Engineer: Bacterial acyl carrier protein is small and acidic, with greasy side chains lying among charged ones. How can a nanobody cover such a surface without stranding those charges away from water?

The target sequence is: MDHEALTQLVAETFGIAPDRVRDELAYESIPEWDSLNHVNLMLALEQRTGRSIDEDTMVELTTVAAIREFVAR

The starting nanobody is: QVQLQESGGGLVQPGGSLRLSCAASGSLSNYGLVGWYRQAPGKQREPVAISLSESYTLYAEPVKGRFTISRDNAQNKVYLQMNSLKPEDTAVYYCWLKSRSGASHSWGQGTQVTVSS

Computed backbone of the complex, before any changes:
């Protein structure tokens, strides 16, 4: 999953403009990234990557930077 | 994969109630998370309610206090009780499941809910 695809996925999941999706963007740093939308984003990542995301991983992926590292592996 | 079929949608007046039902073709006990999503015309599909366990459920802010998700593992059904319906709730509603141990998700085909006078 490349950088542009992740940016679009995050933007669509939160209903925000793609230019707001920067590496420092974090869980609860904007109203759109709340608990429900965090779970929804993790589920969308699972669908796109085919990789299982368990509870321990969900609590680690709380910034866009962390998610970029996760999908790059 | 389990197949999902929603029912219970329809036309209802503002302030009314509907109960959506989702029948699963396989055992719900194999699935850890269950949920309801909705998609209004011209909008992205959005989560409405996600049940992480029997006692832990997340609701979208616009539906808190009005909608209740539940499931019946013995009958392999998931429900969404919708009260105090508003025109803004008009959408196709989708049942959704996630497997306990993998990345497998299942979606229903959707049921239309229309809230209009």
């Amino acid at each position: 999953m490349d950088h542009e695809a992740l940016t679009q996925l995050v933007a669509e999941t939160f209903g925000i403009a793609p230019d707001r999706v920067r590496d420092e963007l974090a869980y609860e740093s904007i109203p759109e990234w709340d608990s429900l939308n965090h779970v929804n984003l993790m589920l969308a990542l699972e669908q796109r990557t085919g990789r299982s995301i368990d509870e321990d991983t969900m609590v680690e992926l709380t910034t866009v930077a962390a998610i970029r590292e996760f999908v790059a592996r | 994969q389990v197949q999902l079929q929603e029912s219970g949608g329809g036309l209802v007046q503002p302030g009314g109630s509907l109960r959506l039902s989702c029948a699963a073709s396989g055992s719900l006990s194999n699935y850890g998370l269950v949920g309801w999503y909705r998609q209004a015309p011209g909008k992205q599909r959005e989560p409405v309610a996600i049940s992480l366990s029997e006692s832990y459920t997340l609701y979208a802010e616009p539906v808190k206090g009005r909608f209740t998700i539940s499931r019946d593992n013995a009958q392999n059904k998931v429900y969404l009780q919708m009260n105090s319906l508003k025109p803004e709730d008009t959408a196709v509603y989708y049942c959704w499941l996630k497997s306990r141990s993998g990345a497998s998700h299942s979606w229903g085909q959707g049921t239309q809910v229309t809230v209009s006078s």

Analyst: Every structure and outcome here is a prediction, and none rests on a binding measurement. The starting nanobody has no reliable placement on the target. Numbering runs sequentially along each chain, without an antibody scheme.

Engineer: The first round makes Leu33→Phe in the binder's CDR1 loop, with Lys98→Arg and Gly102→Thr in CDR3. What happens?

Analyst: Predicted affinity rises sharply, and this becomes the working design. Phe33 rests against the target's Leu43, Glu55 and Met58. Arg98 forms a salt bridge with target Glu46 and a hydrogen bond to the Ile53 backbone, while Thr102 finds no lasting partner. The broad ring and arginine's several hydrogen-bond donors plausibly anchor the binder, though their shares cannot be separated.

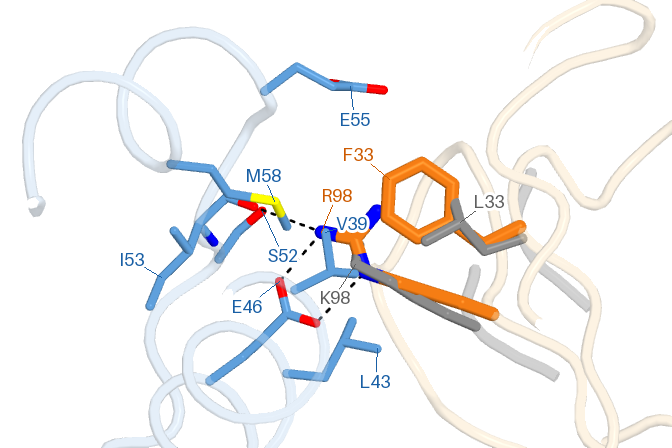
Lys98→Arg and Leu33→Phe near target Leu43, Glu46, Ile53 and Met58, with old side chains gray, new ones orange and target residues blue. Only one of the repeated predictions is pictured each time, with dashes for its possible hydrogen bonds; the text goes by what most predictions agree on, which may be fewer bonds.

Engineer: In CDR2, Ile50 touches target Leu36 and Leu52 touches Val39. What about Ile50→Leu and Leu52→Phe, with Arg98→Gln at the salt bridge?

Analyst: The calculation strongly disfavors them, and the binder no longer docks reliably. Neutral glutamine cannot form the salt bridge, a likely cost, although the CDR2 replacements may also fit poorly.

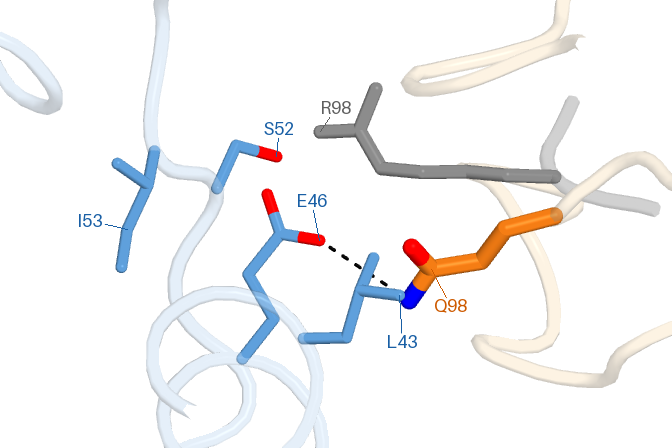
Arg98→Gln beside target Leu43, Glu46, Ser52 and Ile53.

Engineer: The binder's His105, in CDR3, lies against target Leu43 and Gln47 and hydrogen-bonds to Glu46. Suppose His105→Gln joins Phe33→Met and Arg98→Lys?

Analyst: Predicted binding is much weaker, with no dependable arrangement. Lysine keeps the positive charge, so charge at that position is apparently insufficient when both rings also go.

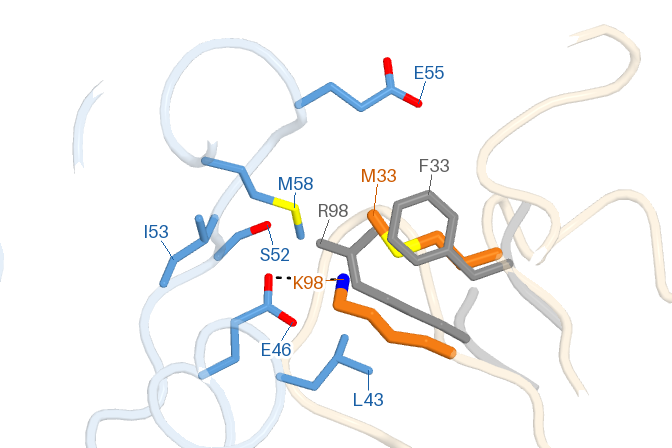
Arg98→Lys and Phe33→Met near target Leu43, Glu46 and Met58.

Engineer: Leu58 in CDR2 covers target Ser35, Leu36 and Val39. How does Leu58→Tyr fare with Leu52→Ile and Phe33→Met?

Analyst: It comes out far behind in the prediction, without a settled position despite keeping Arg98. Tyrosine may crowd the target helix, or flexible methionine may be a poor substitute for the ring.

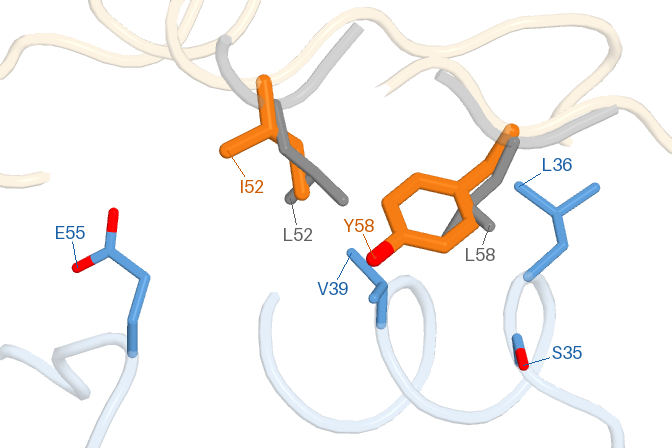
Leu58→Tyr and Leu52→Ile, laid onto the earlier design's pose, near target Ser35, Leu36 and Val39.

Engineer: The binder's Tyr59 grazes target Leu36, while in CDR3 Trp96 meets Leu43 and Ala103 meets Ser52. What do Tyr59→Phe, Trp96→Ile and Ala103→Asn do?

Analyst: They are expected to reduce affinity. Phe59 still grazes Leu36 and Asn103 adds a hydrogen bond to Ser52, but Ile96 has no stable contact, and His105 stops resting on target Gln47. The lost packing probably outweighs the new bond.

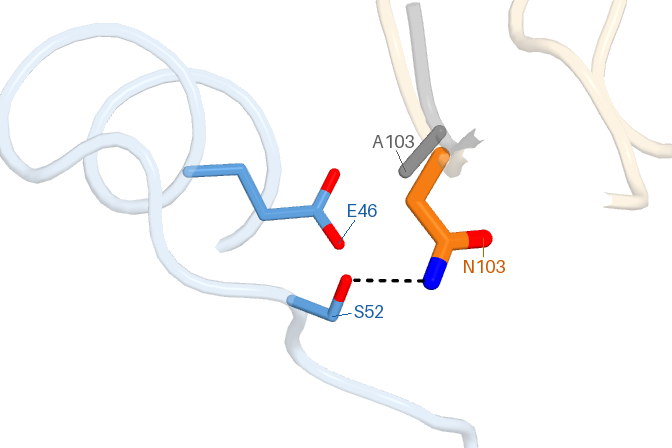
Ala103→Asn beside target Glu46 and Ser52.

Engineer: The binder's Asn30 and Ser104 have no regular partners. What about Asn30→Asp and Ser104→Asp, with His105→Gln at the Glu46 hydrogen bond?

Analyst: Predicted affinity falls steeply. Neither aspartate engages the target, and Gln105 only brushes Leu43 and Gln47, without that bond. Adding negative charge against an acidic protein may compound the loss.

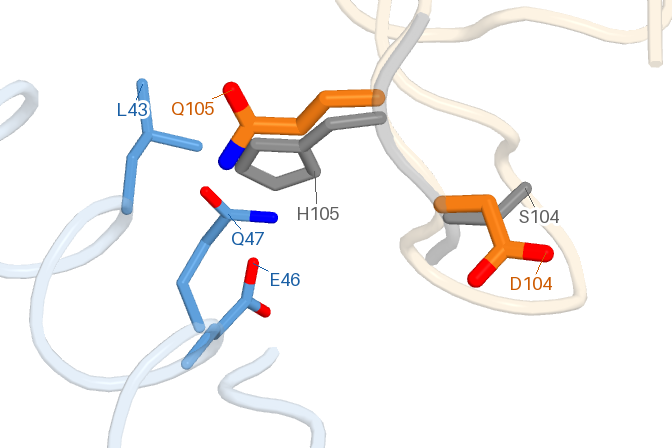
His105→Gln and Ser104→Asp with target Leu43, Glu46 and Gln47.

Engineer: And Trp96→Phe, Arg98→Leu and Ala103→Lys, at the CDR3 contacts with target Leu43, Glu46 and Ser52 respectively?

Analyst: That set is heavily disfavored by the calculation, and its placement is uncertain. Leucine offers Glu46 no partner, and a lysine elsewhere in the loop apparently cannot compensate.

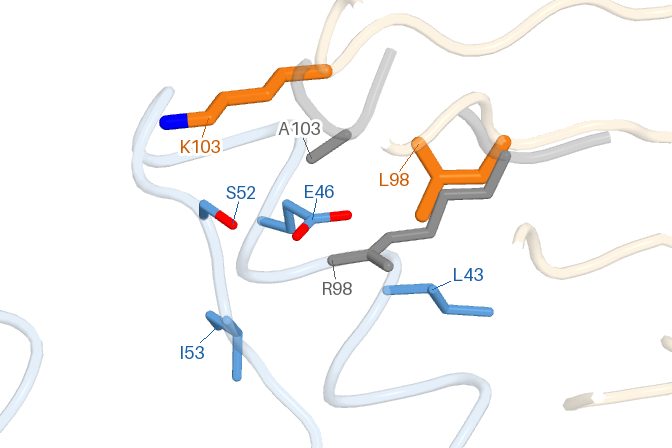
Arg98→Leu and Ala103→Lys, laid onto the earlier design's pose, near target Leu43, Glu46 and Ser52.

Engineer: What if Ala103→Ile, next to target Ser52, accompanies Phe33→Met and Arg98→Lys?

Analyst: Predicted binding is far weaker, and no convincing complex forms. His105 is intact this time, which points toward the changes at 33 and 98 and says little about isoleucine itself.

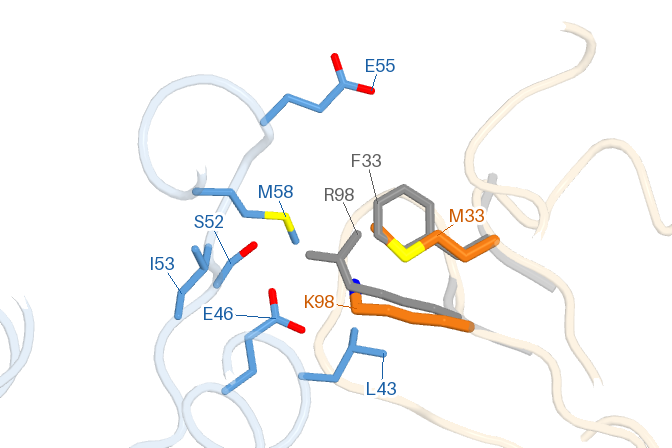
Arg98→Lys and Phe33→Met with target Glu46, Ile53, Glu55 and Met58.

Engineer: Take Arg98→Asn, Ala103→Arg and His105→Leu, which alter both binder partners of Glu46 and the Ser52 contact. What follows?

Analyst: A large fall in predicted affinity, with no trustworthy docking. Arginine probably needs the right location and direction, so simply having one in the loop does not preserve the pairing.

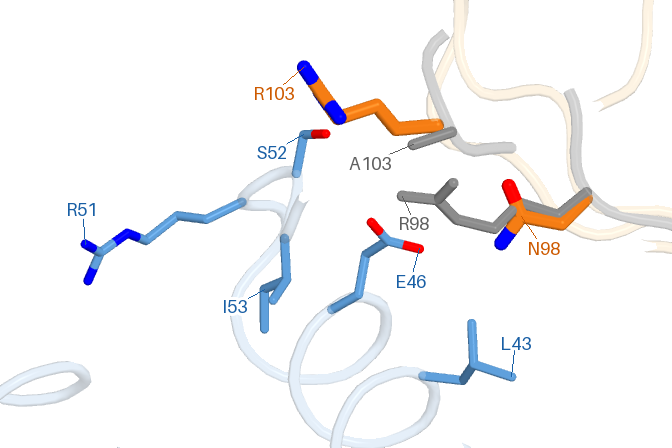
Ala103→Arg and Arg98→Asn, laid onto the earlier design's pose, near target Glu46, Arg51 and Ser52.

Engineer: The binder's Ser55 has no stable contact, Leu58 covers the target's Leu36 patch, and His105 bonds to Glu46. How about Ser55→Asp, Leu58→Ala and His105→Arg?

Analyst: Together they are expected to reduce affinity greatly. The binder's position is unresolved, so contacts cannot tell us whether the added acid, the smaller side chain or the long arginine is responsible.

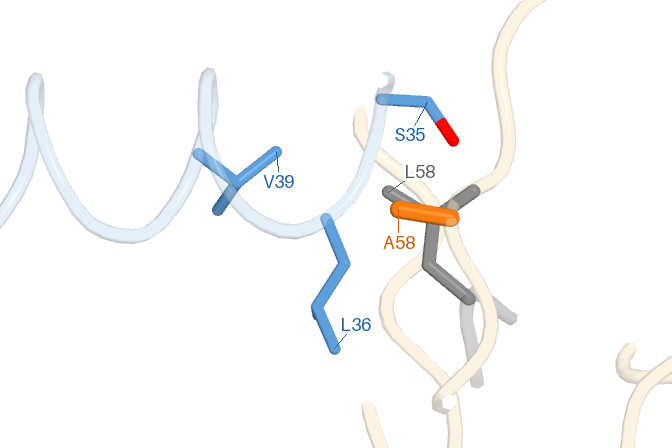
Leu58→Ala beside target Ser35, Leu36 and Val39.

Engineer: Tyr56 in CDR2 also lacks a steady partner. What comes of Tyr56→Ile, with Ala103→Ile by target Ser52 and His105→Gln by Glu46?

Analyst: The variant comes out behind in the prediction. Ile56 stays unengaged, while Ile103 reaches target Glu46, Gly50 and Ser52 and makes a backbone hydrogen bond to Gln47. Gln105 keeps only the Gln47 contact, so losses there may mask useful packing at 103.

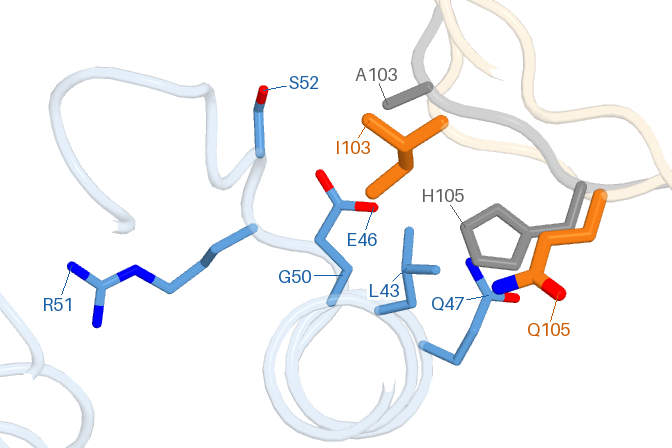
Ala103→Ile and His105→Gln near target Glu46, Gln47, Gly50 and Ser52.

Engineer: What about Leu58→Pro and Tyr59→Gln, both by target Leu36, along with Ala103→Val by Ser52?

Analyst: Predicted affinity drops a long way. Pro58 keeps Ser35 and Leu36 but loses Val39, Gln59 still skims Leu36, and the binder's Tyr37 loses its hydrogen bond to target Asn40. Yet Val103 adds Glu46 packing and a backbone bond to Gln47, and other contacts appear. The contacts do not readily explain this result, though proline may strain the binder's backbone.

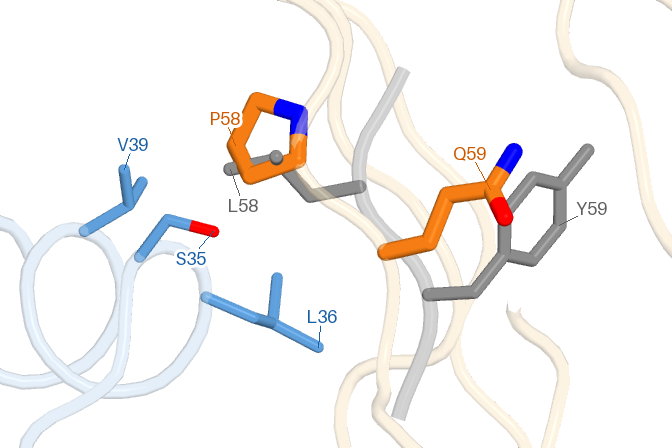
Leu58→Pro and Tyr59→Gln beside target Ser35, Leu36 and Val39.

Engineer: Ile50→Val, Leu52→Asp and Leu58→Phe all change the CDR2 surface over target Leu36 and Val39. How do they compare?

Analyst: They land far behind the working design in the prediction, with no well-defined fit. Burying aspartate beside valine is probably costly, and the ring at 58 may be too bulky.

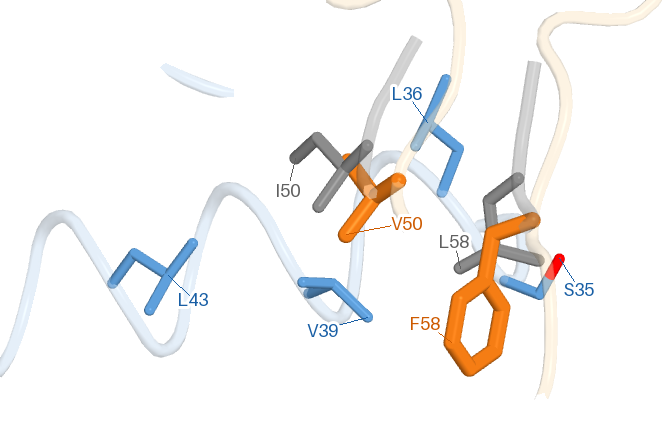
Leu58→Phe and Ile50→Val near target Ser35, Leu36, Val39 and Leu43.

Engineer: Ser101 in CDR3 has no consistent contact. What happens with Ser101→Gly, plus Leu58→Ala over the Leu36 patch and Ala103→Ile at Ser52?

Analyst: Predicted binding is much stronger, and all three enter the working design. Ile103 nestles against target Glu46, Gln47, Gly50 and Ser52, with a backbone bond to Gln47. Gly101 brushes Ser52, and Ala58 retains Ser35 and Leu36. The binder's Leu52 gains target Glu55 and Met58, and its Ser53 hydrogen-bonds to Glu55. Meanwhile its Tyr37 and Pro47 release target Asn40, and His105 leaves Leu43.

Both Ala58 and Ile103 appear in earlier disfavored variants, so context matters. With Phe33, Arg98 and His105 kept, the smaller residues may let the binder settle while isoleucine covers more surface.

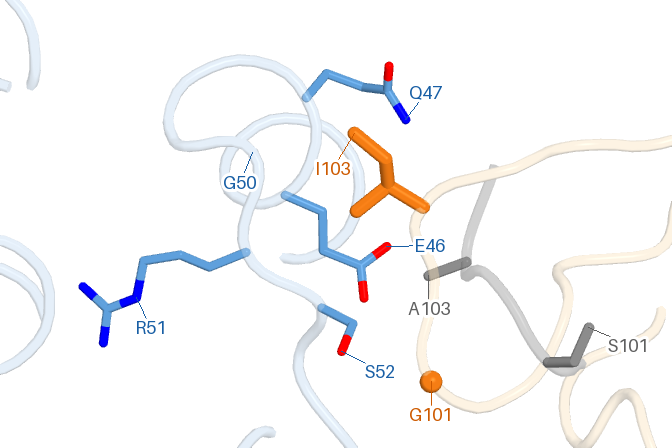
Ala103→Ile and Ser101→Gly near target Glu46, Gln47, Gly50 and Ser52.

Engineer: The binder's Ser55 now skims target Glu55. What about Ser55→Asn, with Arg98→Lys at the salt bridge and Ile103→Leu on that new patch?

Analyst: The calculation strongly disfavors them. Lys98 pairs with Glu46 and touches Leu43, but lacks the bond to the Ile53 backbone. Leu103 holds only Glu46 and Gly50. Binder positions 52, 53 and 55 let go of Glu55, although Arg100 gains a salt bridge to it. Shape seems to matter even when charge and greasiness are conserved.

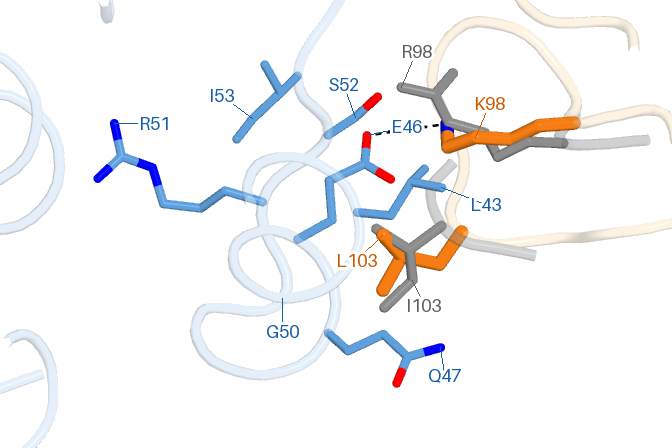
Ile103→Leu and Arg98→Lys near target Leu43, Glu46, Gly50 and Ile53.

Engineer: The binder's Leu52 sits against target Val39, Glu55 and Met58. Tyr59 lightly touches Ser35 and Leu36, as Thr102 does Glu46 and Ser52. What of Leu52→Phe, Tyr59→Gly and Thr102→Ile?

Analyst: Predicted affinity falls sharply, and reliable docking disappears. Phenylalanine may overfill its space, or glycine may loosen the strand, but neither is tested alone.

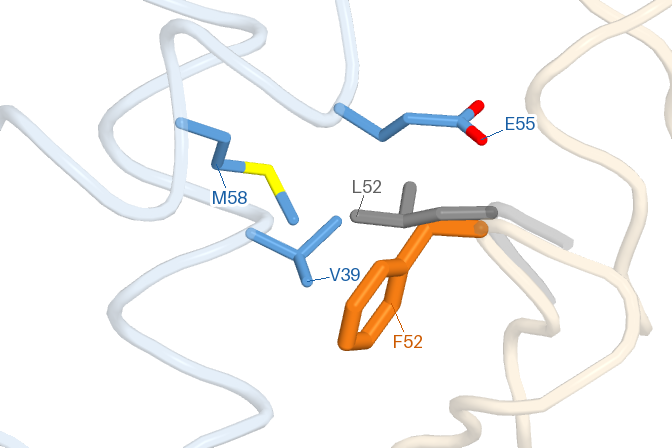
Leu52→Phe beside target Val39, Glu55 and Met58.

Engineer: And Leu52→Val at that same spot, with Ser29→Phe and Tyr31→Met at CDR1 positions that have no stable contact?

Analyst: These are expected to enhance affinity, and all are kept. Val52 holds Glu55 and Met58 but gives up Val39, while Phe29 and Met31 remain unengaged. Target Asp54 gains packing from Phe33 and a salt bridge from Arg98, and the binder's Tyr56 meets Glu55. Shorter valine may allow a closer approach, though the CDR1 replacements could act indirectly.

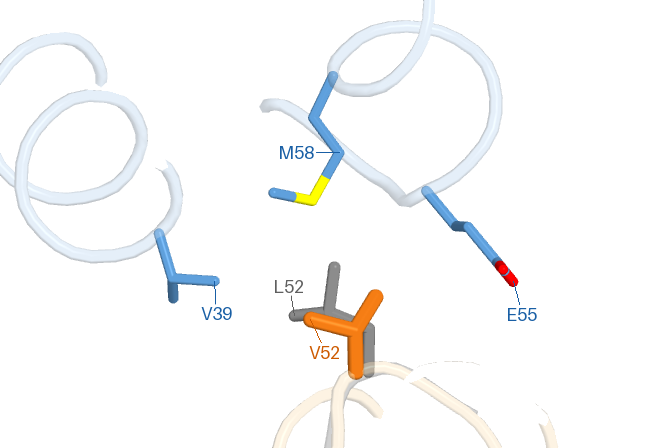
Leu52→Val beside target Val39, Glu55 and Met58.

Engineer: Which design is best overall?

Analyst: That one, which comes out far ahead of the start in the prediction and has a confidently modelled interface. It carries Ser29→Phe, Tyr31→Met, Leu33→Phe, Leu52→Val, Leu58→Ala, Lys98→Arg, Ser101→Gly, Gly102→Thr and Ala103→Ile.

Its sequence is: QVQLQESGGGLVQPGGSLRLSCAASGSLFNMGFVGWYRQAPGKQREPVAISVSESYTAYAEPVKGRFTISRDNAQNKVYLQMNSLKPEDTAVYYCWLRSRGTISHSWGQGTQVTVSS

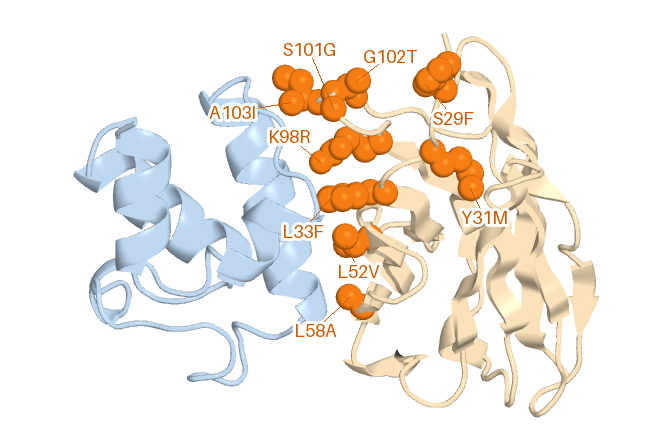
The whole final complex, with the target pale blue, the binder pale orange and side chains that differ from the start as orange spheres.

Engineer: So what does this target want from a binder?

Analyst: The predictions favor a fitted hydrophobic surface with well-placed polar partners. The binder's aromatic Phe33 and Trp96 cover target Leu43, with Phe33 also reaching Met58. Arg98 pairs with target Glu46 and Asp54 and bonds to the Ile53 backbone. Branched Ile103 lies along target Glu46, Gly50 and Ser52, and the backbone of Gly101 bonds to Asp54. In CDR2, aliphatic Ile50 and small Ala58 cover target Leu36, while compact Val52, hydrogen-bonding Ser53 and Tyr56 meet Glu55.

The predictions disfavor combinations that replace Phe33, Trp96 or Arg98, even with lysine at 98, as well as those with rings at 52 or 58, proline at 58, or added aspartates. They also favor keeping His105, although it is not among the final design's main contacts. Since every round changes several residues, these preferences apply most securely to the combinations tried.